# Notes on a Minibinder for a PAAR Domain-Containing Protein

The target is a PAAR domain-containing protein from Enterobacterales, and the binder is an 86-residue minibinder.

Target sequence: MASALNSDKFNLSHVAGKMGHYPPNVQGKSMEKQYTNELSAELLASMDISPFSAEELSAMTEGSREQIEAQEAWTRQHPVNGLWRFATERSRTRLGGVVVNASSPAAFQLDDGSEIHKALVGDCVVYPDGRRARIISGAGDAATHSNGVSFALVGSVLDNGDEIVSTPQSMAMLVSRDSVPMPDNFLVPVLPALC

Starting binder sequence: SMSLETVIFNPTLGKPVFIISQESLDAIVEAAKEHGGKVSRDNVIEILETVIFPELIKAKLIFESLSEEEKKEVIKELGRFIASFY

Backbone model:
């Protein structure tokens, strides 16, 4: 019998969000923070938490309050069940590759102030021995660059069977929800010739 | 049959600022195309008001509660995200 929210107006996600003050990677040099597709309980809770106190809700018009309550009821019935972060330059693969020279023109700004570009299907991965591979699956219709090529994600596969497993950005991701259909071409490999 | 949502998470606030339907993402990308893929502060505000806020009342109320400095950061990050499609 969990109450959906204590009437104390806070939930643990808001407090945990304040704890997002982890030390930044020093210059992004050696121990750059990497983010995975792990759907932690803390992250899951942050997706659908009401940001409004009971006092704020009571001060709204009835129409606004009813809309918020309906949205929150829907998300409780359809909780997030998966996430896929956008891959970028310096994303890492299971077999030790690193994404390089991402083709997207725009970037996320990391804690060290540097900008990294989003990766597309067809972008390169380089291994410590100098061998290369190409990204062959991505978001498909869920997120496509204006050039018609979809964005790469953590979970994208390479033409050598490797897989992207982490990314240095924490700001953008795709999420799925219970009982909501997945797109047909999501993470489906494409032939290298299309790249 | 596009079912995935796009989440823009703000690390400083420690929470999602936007959880955007595929339809809204497509509309955002189309709106940015009308500006040649350049996304100024005014263009981002227009996209928020015409595309995002009508669908996401919760996002509107959260955004309006932010300090001016926090609003600037959210606008900047959303603008960078939108521009990454071009």
């Amino acid at each position: 019998m969990a109450s959906a929210l204590n009437s104390d107006k806070f939930n643990l996600s808001h407090v945990a969000g304040k704890m997002g003050h982890y030390p930044p990677n020093v210059q992004g040099k050696s121990m750059e923070k990497q983010y995975t597709n792990e759907l932690s309980a803390e992250l899951l809770a942050s997706m659908d938490i009401s940001p409004f106190s009971a006092e704020e809700l009571s001060a709204m018009t009835e129409g606004s309050r009813e809309q918020i309550e309906a949205q929150e009821a829907w998300t409780r019935q359809h909780p997030v069940n998966g996430l896929w972060r956008f891959a970028t330059e310096r994303s890492r693969t299971r077999l030790g590759g690193v994404v390089v020279n991402a083709s997207s023109p725009a970037a996320f700004q990391l804690d060290d102030g540097s900008e990294i570009h989003k990766a597309l299907v067809g972008d390169c991965v380089v291994y410590p021995d100098g061998r290369r591979a190409r990204i062959i699956s991505g978001a498909g219709d869920a997120a496509t660059h204006s050039n018609g090529v979809s964005f790469a994600l953590v979970g994208s596969v390479l033409d050598n069977g490797d897989e992207i497993v982490s990314t240095p950005q924490s700001m953008a991701m795709l999420v799925s929800r219970d009982s909501v259909p997945m797109p047909d071409n999501f993470l489906v490999p494409v032939l290298p010739a299309l790249c | 049959s596009m079912s995935l949502e796009t989440v823009i998470f703000n690390p400083t606030l420690g929470k999602p600022v936007f959880i955007i339907s595929q339809e809204s993402l497509d509309a955002i990308v189309e709106a940015a195309k009308e500006h040649g893929g350049k996304v100024s502060r005014d263009n981002v505000i227009e996209i928020l008001e015409t595309v995002i806020f009508p669908e996401l009342i919760k996002a509107k109320l959260i955004f309006e509660s932010l300090s001016e400095e926090e609003k600037k950061e959210v606008i900047k990050e959303l603008g960078r995200f939108i521009a990454s499609f071009y």

The structures and outcomes described here are all computed, not measured: likely, but unverified.

## Strand 1 and helix 3

The first variant combines V7→A + E77→R. In the starting design, V7 sits on binder strand 1, where it packs against target M47, M173 and V175 and pairs backbone to backbone with M173. E77, on helix 4, rests against target M171. Together the substitutions are predicted to strongly destabilize the complex, so the starting design remains the working design. The model places this variant without confidence, so no new contacts can be read. Alanine's smaller side chain probably fills the nonpolar site less well, but the share due to E77→R is unknown.

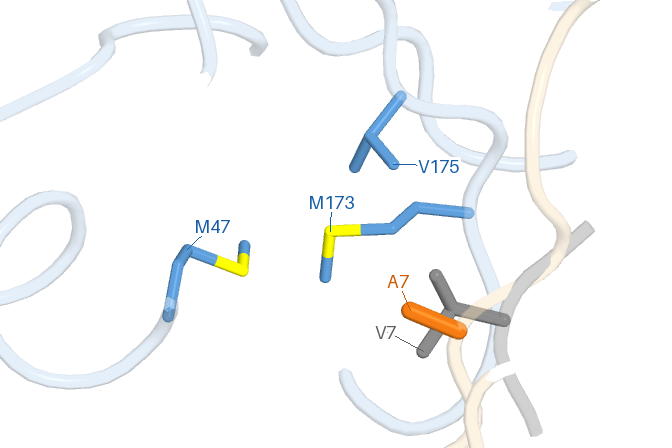
Close-up of V7→A, with the old side chain in gray, the new one in orange and target residues M47, M173 and V175 in blue. In every panel, a dashed line is a polar contact in that particular model; the text follows the consensus of the predictions, so the two can differ.

Next comes I19→L + K58→Y. I19, on strand 2, only grazes target M47 and R177. K58, on helix 3, packs against P51 and F52 and forms a salt bridge with E72, all on the target. Predicted affinity falls plainly, and the variant is set aside. Y58 actually gains neighbors, reaching P51, F52, I68, Q71 and E72, with a hydrogen bond to E72. However, the binder shifts, L4 loses target A142 and E77 loses M171. Those losses may matter, but the local contacts alone don't explain the result.

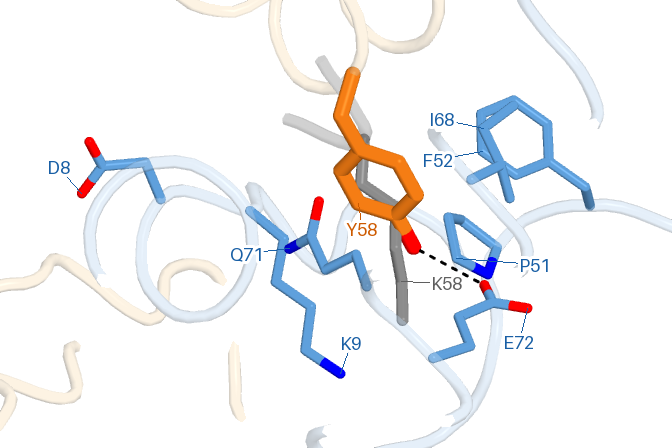
Close-up of K58→Y, with target residues D8, K9, P51, F52, I68, Q71 and E72.

## Helix 4 and its partners

The next variant carries E55→I + F85→L. E55, on helix 2, comes only marginally near target Q71. F85, near the end of helix 4, packs against target A143, T144 and F151, while its backbone hydrogen-bonds with S146. The pair is computed to be highly unfavorable, and the working design is unchanged. No reliable pose emerges. Leucine is still nonpolar but lacks the aromatic ring that faces F151, which is a plausible cause, though E55→I was changed at the same time.

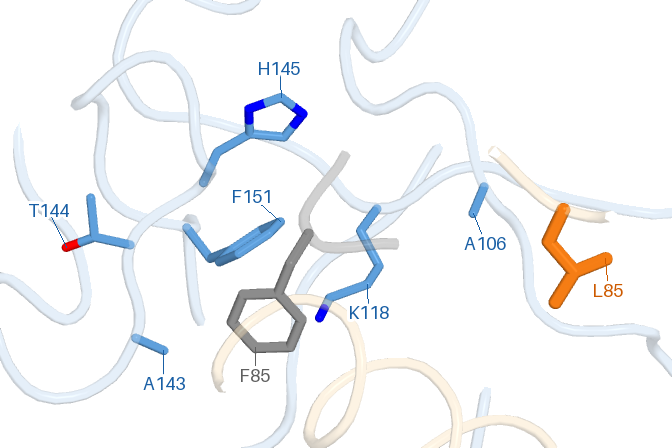
Close-up of F85→L, laid onto the earlier design's pose, with target residues A106, K118, A143, T144, H145 and F151.

F85 changes again in E5→F + F85→S. E5, on strand 1, pairs backbone to backbone with target V175 and forms a salt bridge with R177. This variant, too, is predicted to be severely deleterious and is not kept. Its pose is again uncertain. Serine is small and polar, a poor substitute for an aromatic ring among nonpolar neighbors, and phenylalanine cannot replace E5's charge. The two effects cannot be separated.

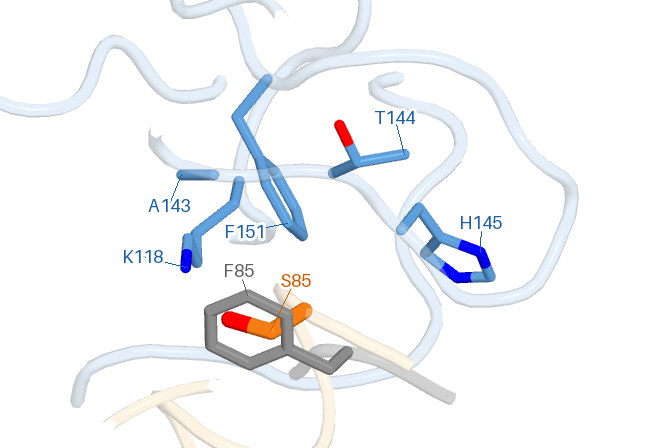
Close-up of F85→S, laid onto the earlier design's pose, with target residues K118, A143, T144, H145 and F151.

Now consider E5→R + E77→G, which alters the residue bridged to target R177 and the one resting on target M171. The complex is predicted to be strongly destabilized, and the working design stands. The model offers no dependable contacts for either new residue. An arginine at position 5 would bring positive charge toward the positive R177, so repulsion is a reasonable inference, with E77→G as a possible contributor.

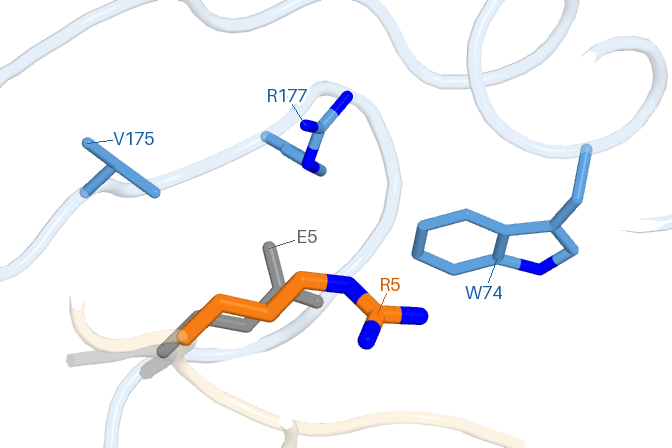
Close-up of E5→R, with target residues W74, V175 and R177.

## Helix 3 and the C-terminal end

The next variant is K58→R + Y86→L. K58 still packs against target P51 and F52 and bridges E72; Y86, the binder's final residue, packs against target S146. Predicted affinity rises by a large margin, and this variant becomes the working design, carrying R58 and L86 forward. Curiously, the contacts are fewer: R58 touches only F52, L86 keeps a backbone hydrogen bond to S146, and F85 loses T144. The contacts don't account for the gain, nor do they show which substitution supplies it.

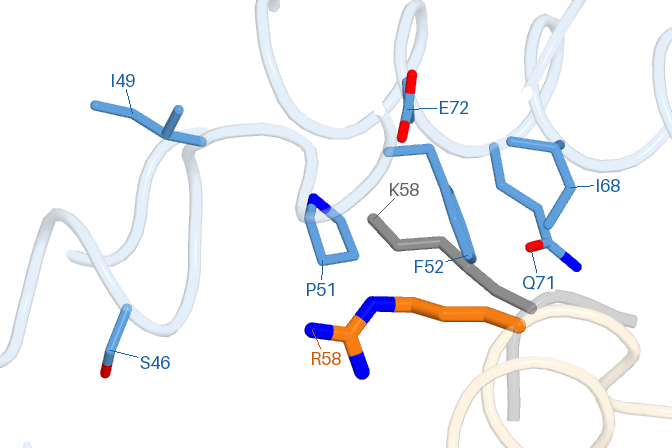
Close-up of K58→R, with target residues S46, I49, P51, F52, I68, Q71 and E72.

Position 86 is revisited in R80→E + L86→Y. R80, on helix 4, packs against target A107, Q109 and E115 and forms a salt bridge with E115. L86 contributes its backbone hydrogen bond to S146. The variant is computed to be highly unfavorable and is dropped. E80 now lies close to E115, negative beside negative, so repulsion is the likely reason. Y86 only skims P105, H145 and S146, and its return may also cost something.

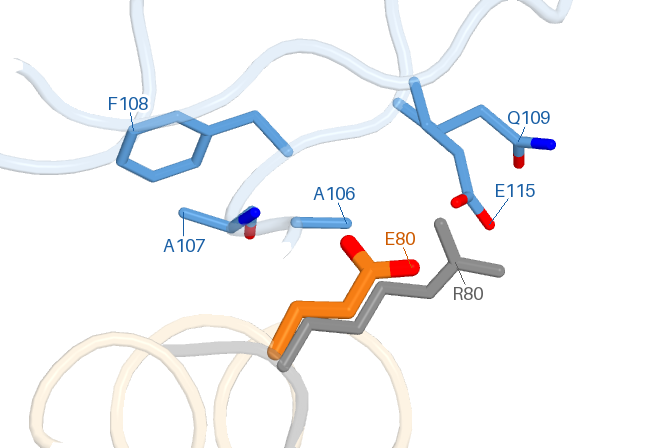
Close-up of R80→E, with target residues A106, A107, F108, Q109 and E115.

## The polar side of helix 4, facing strand 1

In L25→N + S84→N, L25 on helix 1 lies at the margin near target A142, while S84 on helix 4 packs against target A107 and K118 and hydrogen-bonds to K118. The pair is predicted to be strongly deleterious, leaving the working design in place. N84 packs against A106 instead, without the K118 hydrogen bond, and N25 has no steady partner. The binder also shifts, and F85 loses its backbone pairing with S146. The lost K118 bond may contribute, but asparagine's greater size could matter too.

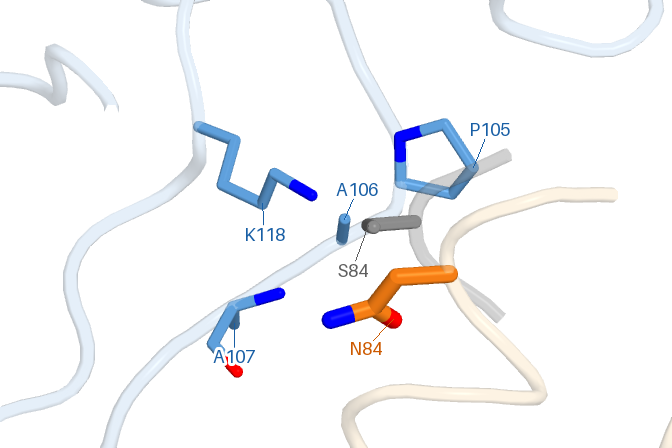
Close-up of S84→N, with target residues P105, A106, A107 and K118.

The following variant joins V7→W + R80→V. V7 fills the site formed by target M47, M173 and V175; R80 bridges E115. Predicted affinity falls sharply, and neither substitution is retained. W7 keeps every contact V7 had, including the backbone pairing, whereas V80 merely brushes A106 and A107. Uncharged valine cannot form a salt bridge with E115, a likely part of the loss. The pose also moves, costing contacts at L4, F9 and P16, so the tryptophan's bulk is not cleared of blame.

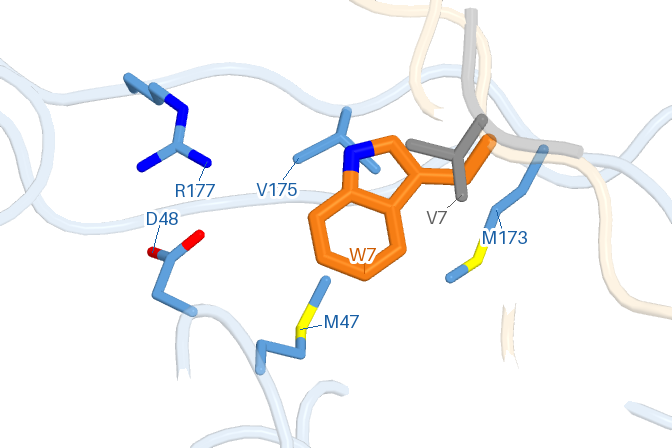
Close-up of V7→W, with target residues M47, D48, M173, V175 and R177.

E5→G + I8→Q returns to strand 1. E5 still pairs with target V175 and bridges R177, and I8 makes only slight contact with M171. This variant is predicted to destabilize the complex greatly, so the working design does not change. No trustworthy pose is available. Glycine has no side chain with which to answer R177's charge, which fits the result, although I8→Q could also contribute.

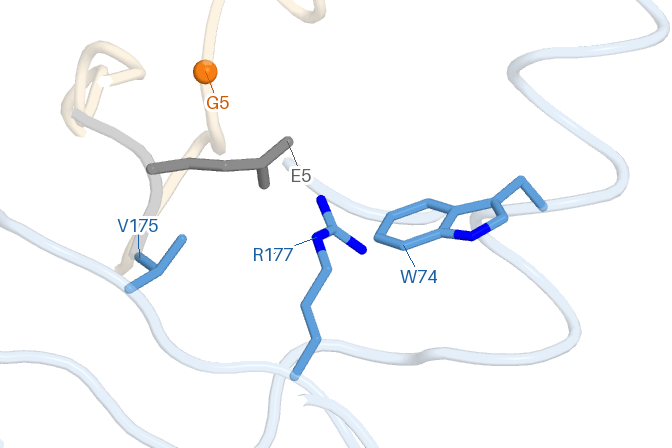
Close-up of E5→G, laid onto the earlier design's pose, with target residues W74, V175 and R177.

I8→V + R80→K makes two conservative substitutions, at the residue grazing target M171 and the one bridging E115. Even so, the pair is computed to be strongly unfavorable and is rejected. V8 still only grazes M171, along with A172. K80 packs against Q109, but its salt bridge with E115 is gone. Positive charge alone thus seems insufficient at position 80, though the pose shifts and P11, L61 and E77 lose contacts as well.

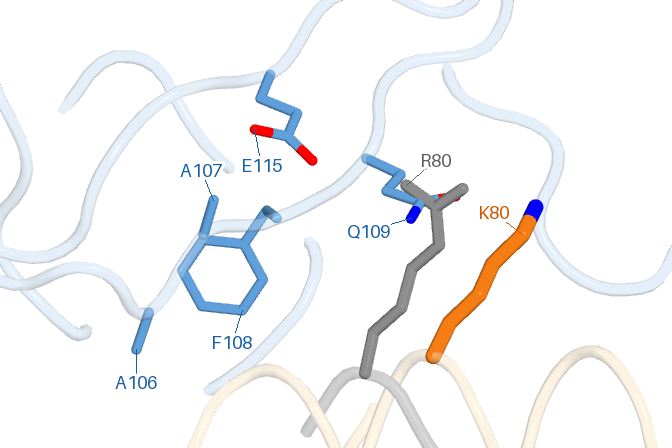
Close-up of R80→K, with target residues A106, A107, F108, Q109 and E115.

Another seemingly gentle pair is V7→I + F81→M. V7 has the nonpolar neighbors and backbone pairing already described; F81, on helix 4, packs against target F86 and A172. The prediction is a large loss of affinity, and the working design holds. The model has no confidence in the pose. Methionine is nonpolar but not aromatic, so a lost ring opposite F86 is one possible reason; isoleucine's extra bulk is another.

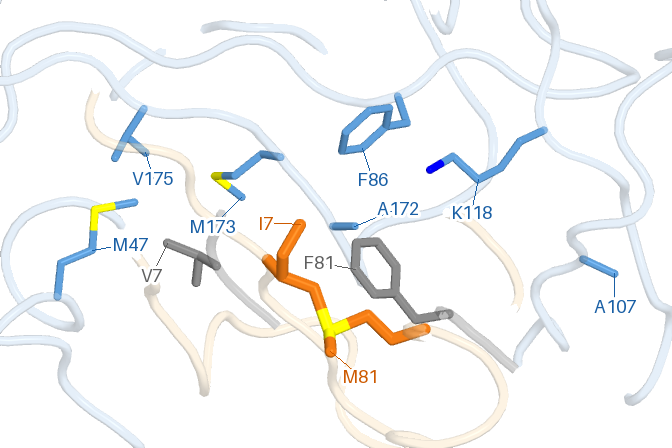
Close-up of V7→I and F81→M, with target residues M47, F86, A107, K118, A172, M173 and V175.

## The loops and the outer helices

S3→G + P11→K alters two binder loops. S3 packs against target V180 and its side chain hydrogen-bonds to the backbone of P181; P11 packs against target M171. The variant is predicted to be plainly beneficial and becomes the new working design, adding G3 and K11. G3 pairs backbone to backbone with P181. K11 hydrogen-bonds to Y35 and forms a salt bridge with D111, and L4 gains W84. The new pairing of opposite charges at K11 is a likely source of the gain, but G3 was not tested separately.

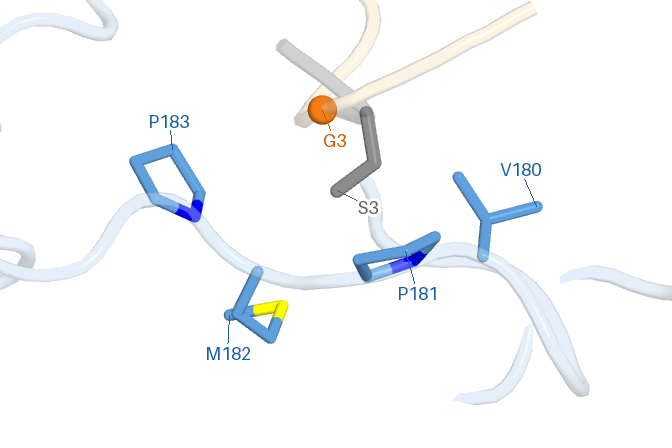
Close-up of S3→G, with target residues V180, P181, M182 and P183.

In T6→F + I62→A, T6 on strand 1 touches target M173 and L174 lightly, and I62 on helix 3 just reaches P51. The substitutions are predicted to destabilize the complex strongly and are discarded. Yet F6 packs against F86, A143 and L174, and A62 packs against P51. Elsewhere, L4 loses V175, while I57 and L61 both lose I68. New local contacts evidently don't guarantee a better prediction, and the contacts leave the size of the loss unexplained.

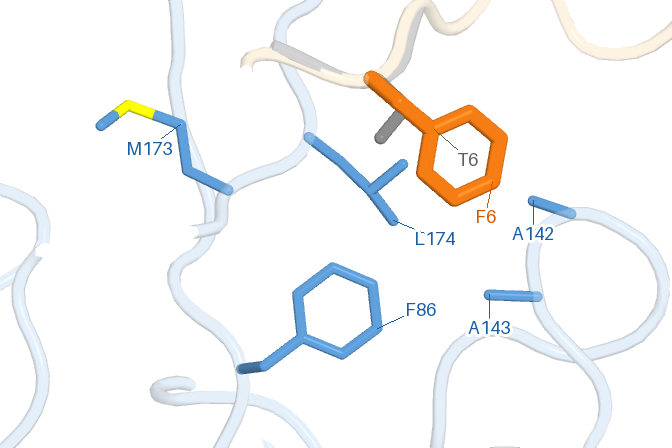
Close-up of T6→F, with target residues F86, A142, A143, M173 and L174.

Q22→I + I57→E exchanges polarity between two helices. Q22, on helix 1, packs against target A142 and its side chain hydrogen-bonds to the backbone of D141; I57, on helix 3, packs against I68. The pair is predicted to be neutral, so the working design is kept. I22 retains A142 but loses the hydrogen bond. E57 gains one to S64 and packs against S64, Q67 and I68. One polar contact may simply offset the other.

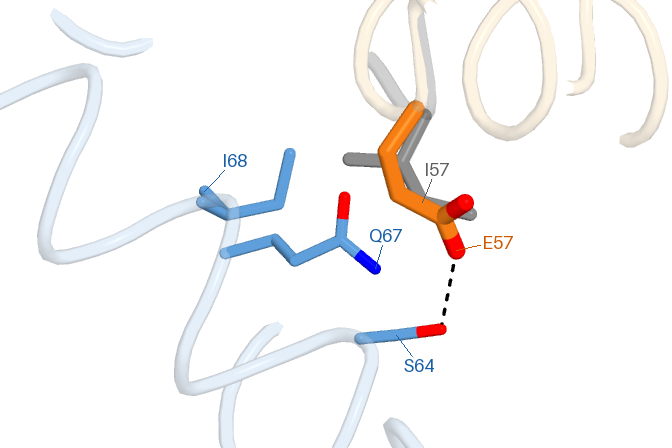
Close-up of I57→E, with target residues S64, Q67 and I68.

## The resulting design

The overall best is the variant that introduced G3 and K11 on top of R58 and L86. It is predicted to bind far better than the starting design.

Final binder sequence: SMGLETVIFNKTLGKPVFIISQESLDAIVEAAKEHGGKVSRDNVIEILETVIFPELIRAKLIFESLSEEEKKEVIKELGRFIASFL

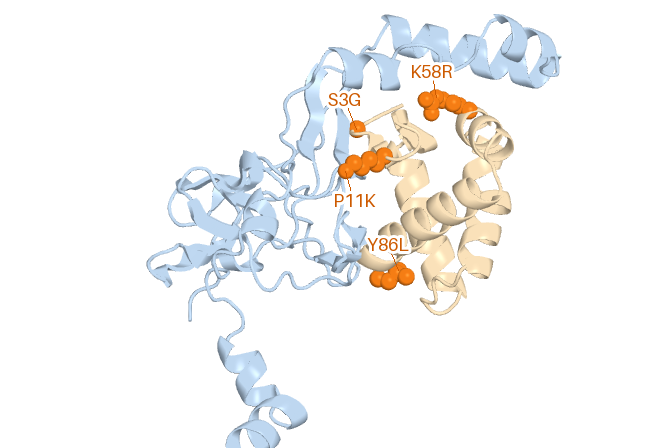
The whole final complex, with the target in pale blue, the binder in pale orange and the side chains that differ from the start as orange spheres.

## What this target wants from a binder

The predictions favor a strand 1 that pairs with the target's 171–175 stretch. Position 7 there appears to want valine: smaller and larger replacements all coincide with large losses, though always alongside another substitution. At position 5, glutamate suits target R177; phenylalanine, arginine and glycine all appear in poor variants.

On helix 4, arginine at position 80 is favored opposite E115, since glutamate, valine and lysine all accompany losses. Aromatic rings at 81 and 85 look worth keeping, as does the small, polar S84 beside K118, with the same caveat about paired substitutions.

At the edges, lysine at 11 suits D111, and glycine is acceptable at 3. Arginine at 58 and leucine at 86 arrive with a large predicted gain whose cause is unclear. Positions 22 and 57 tolerate a joint change. Above all, avoid reversing charge opposite R177 or E115, and don't assume that more contacts at one position mean stronger predicted binding.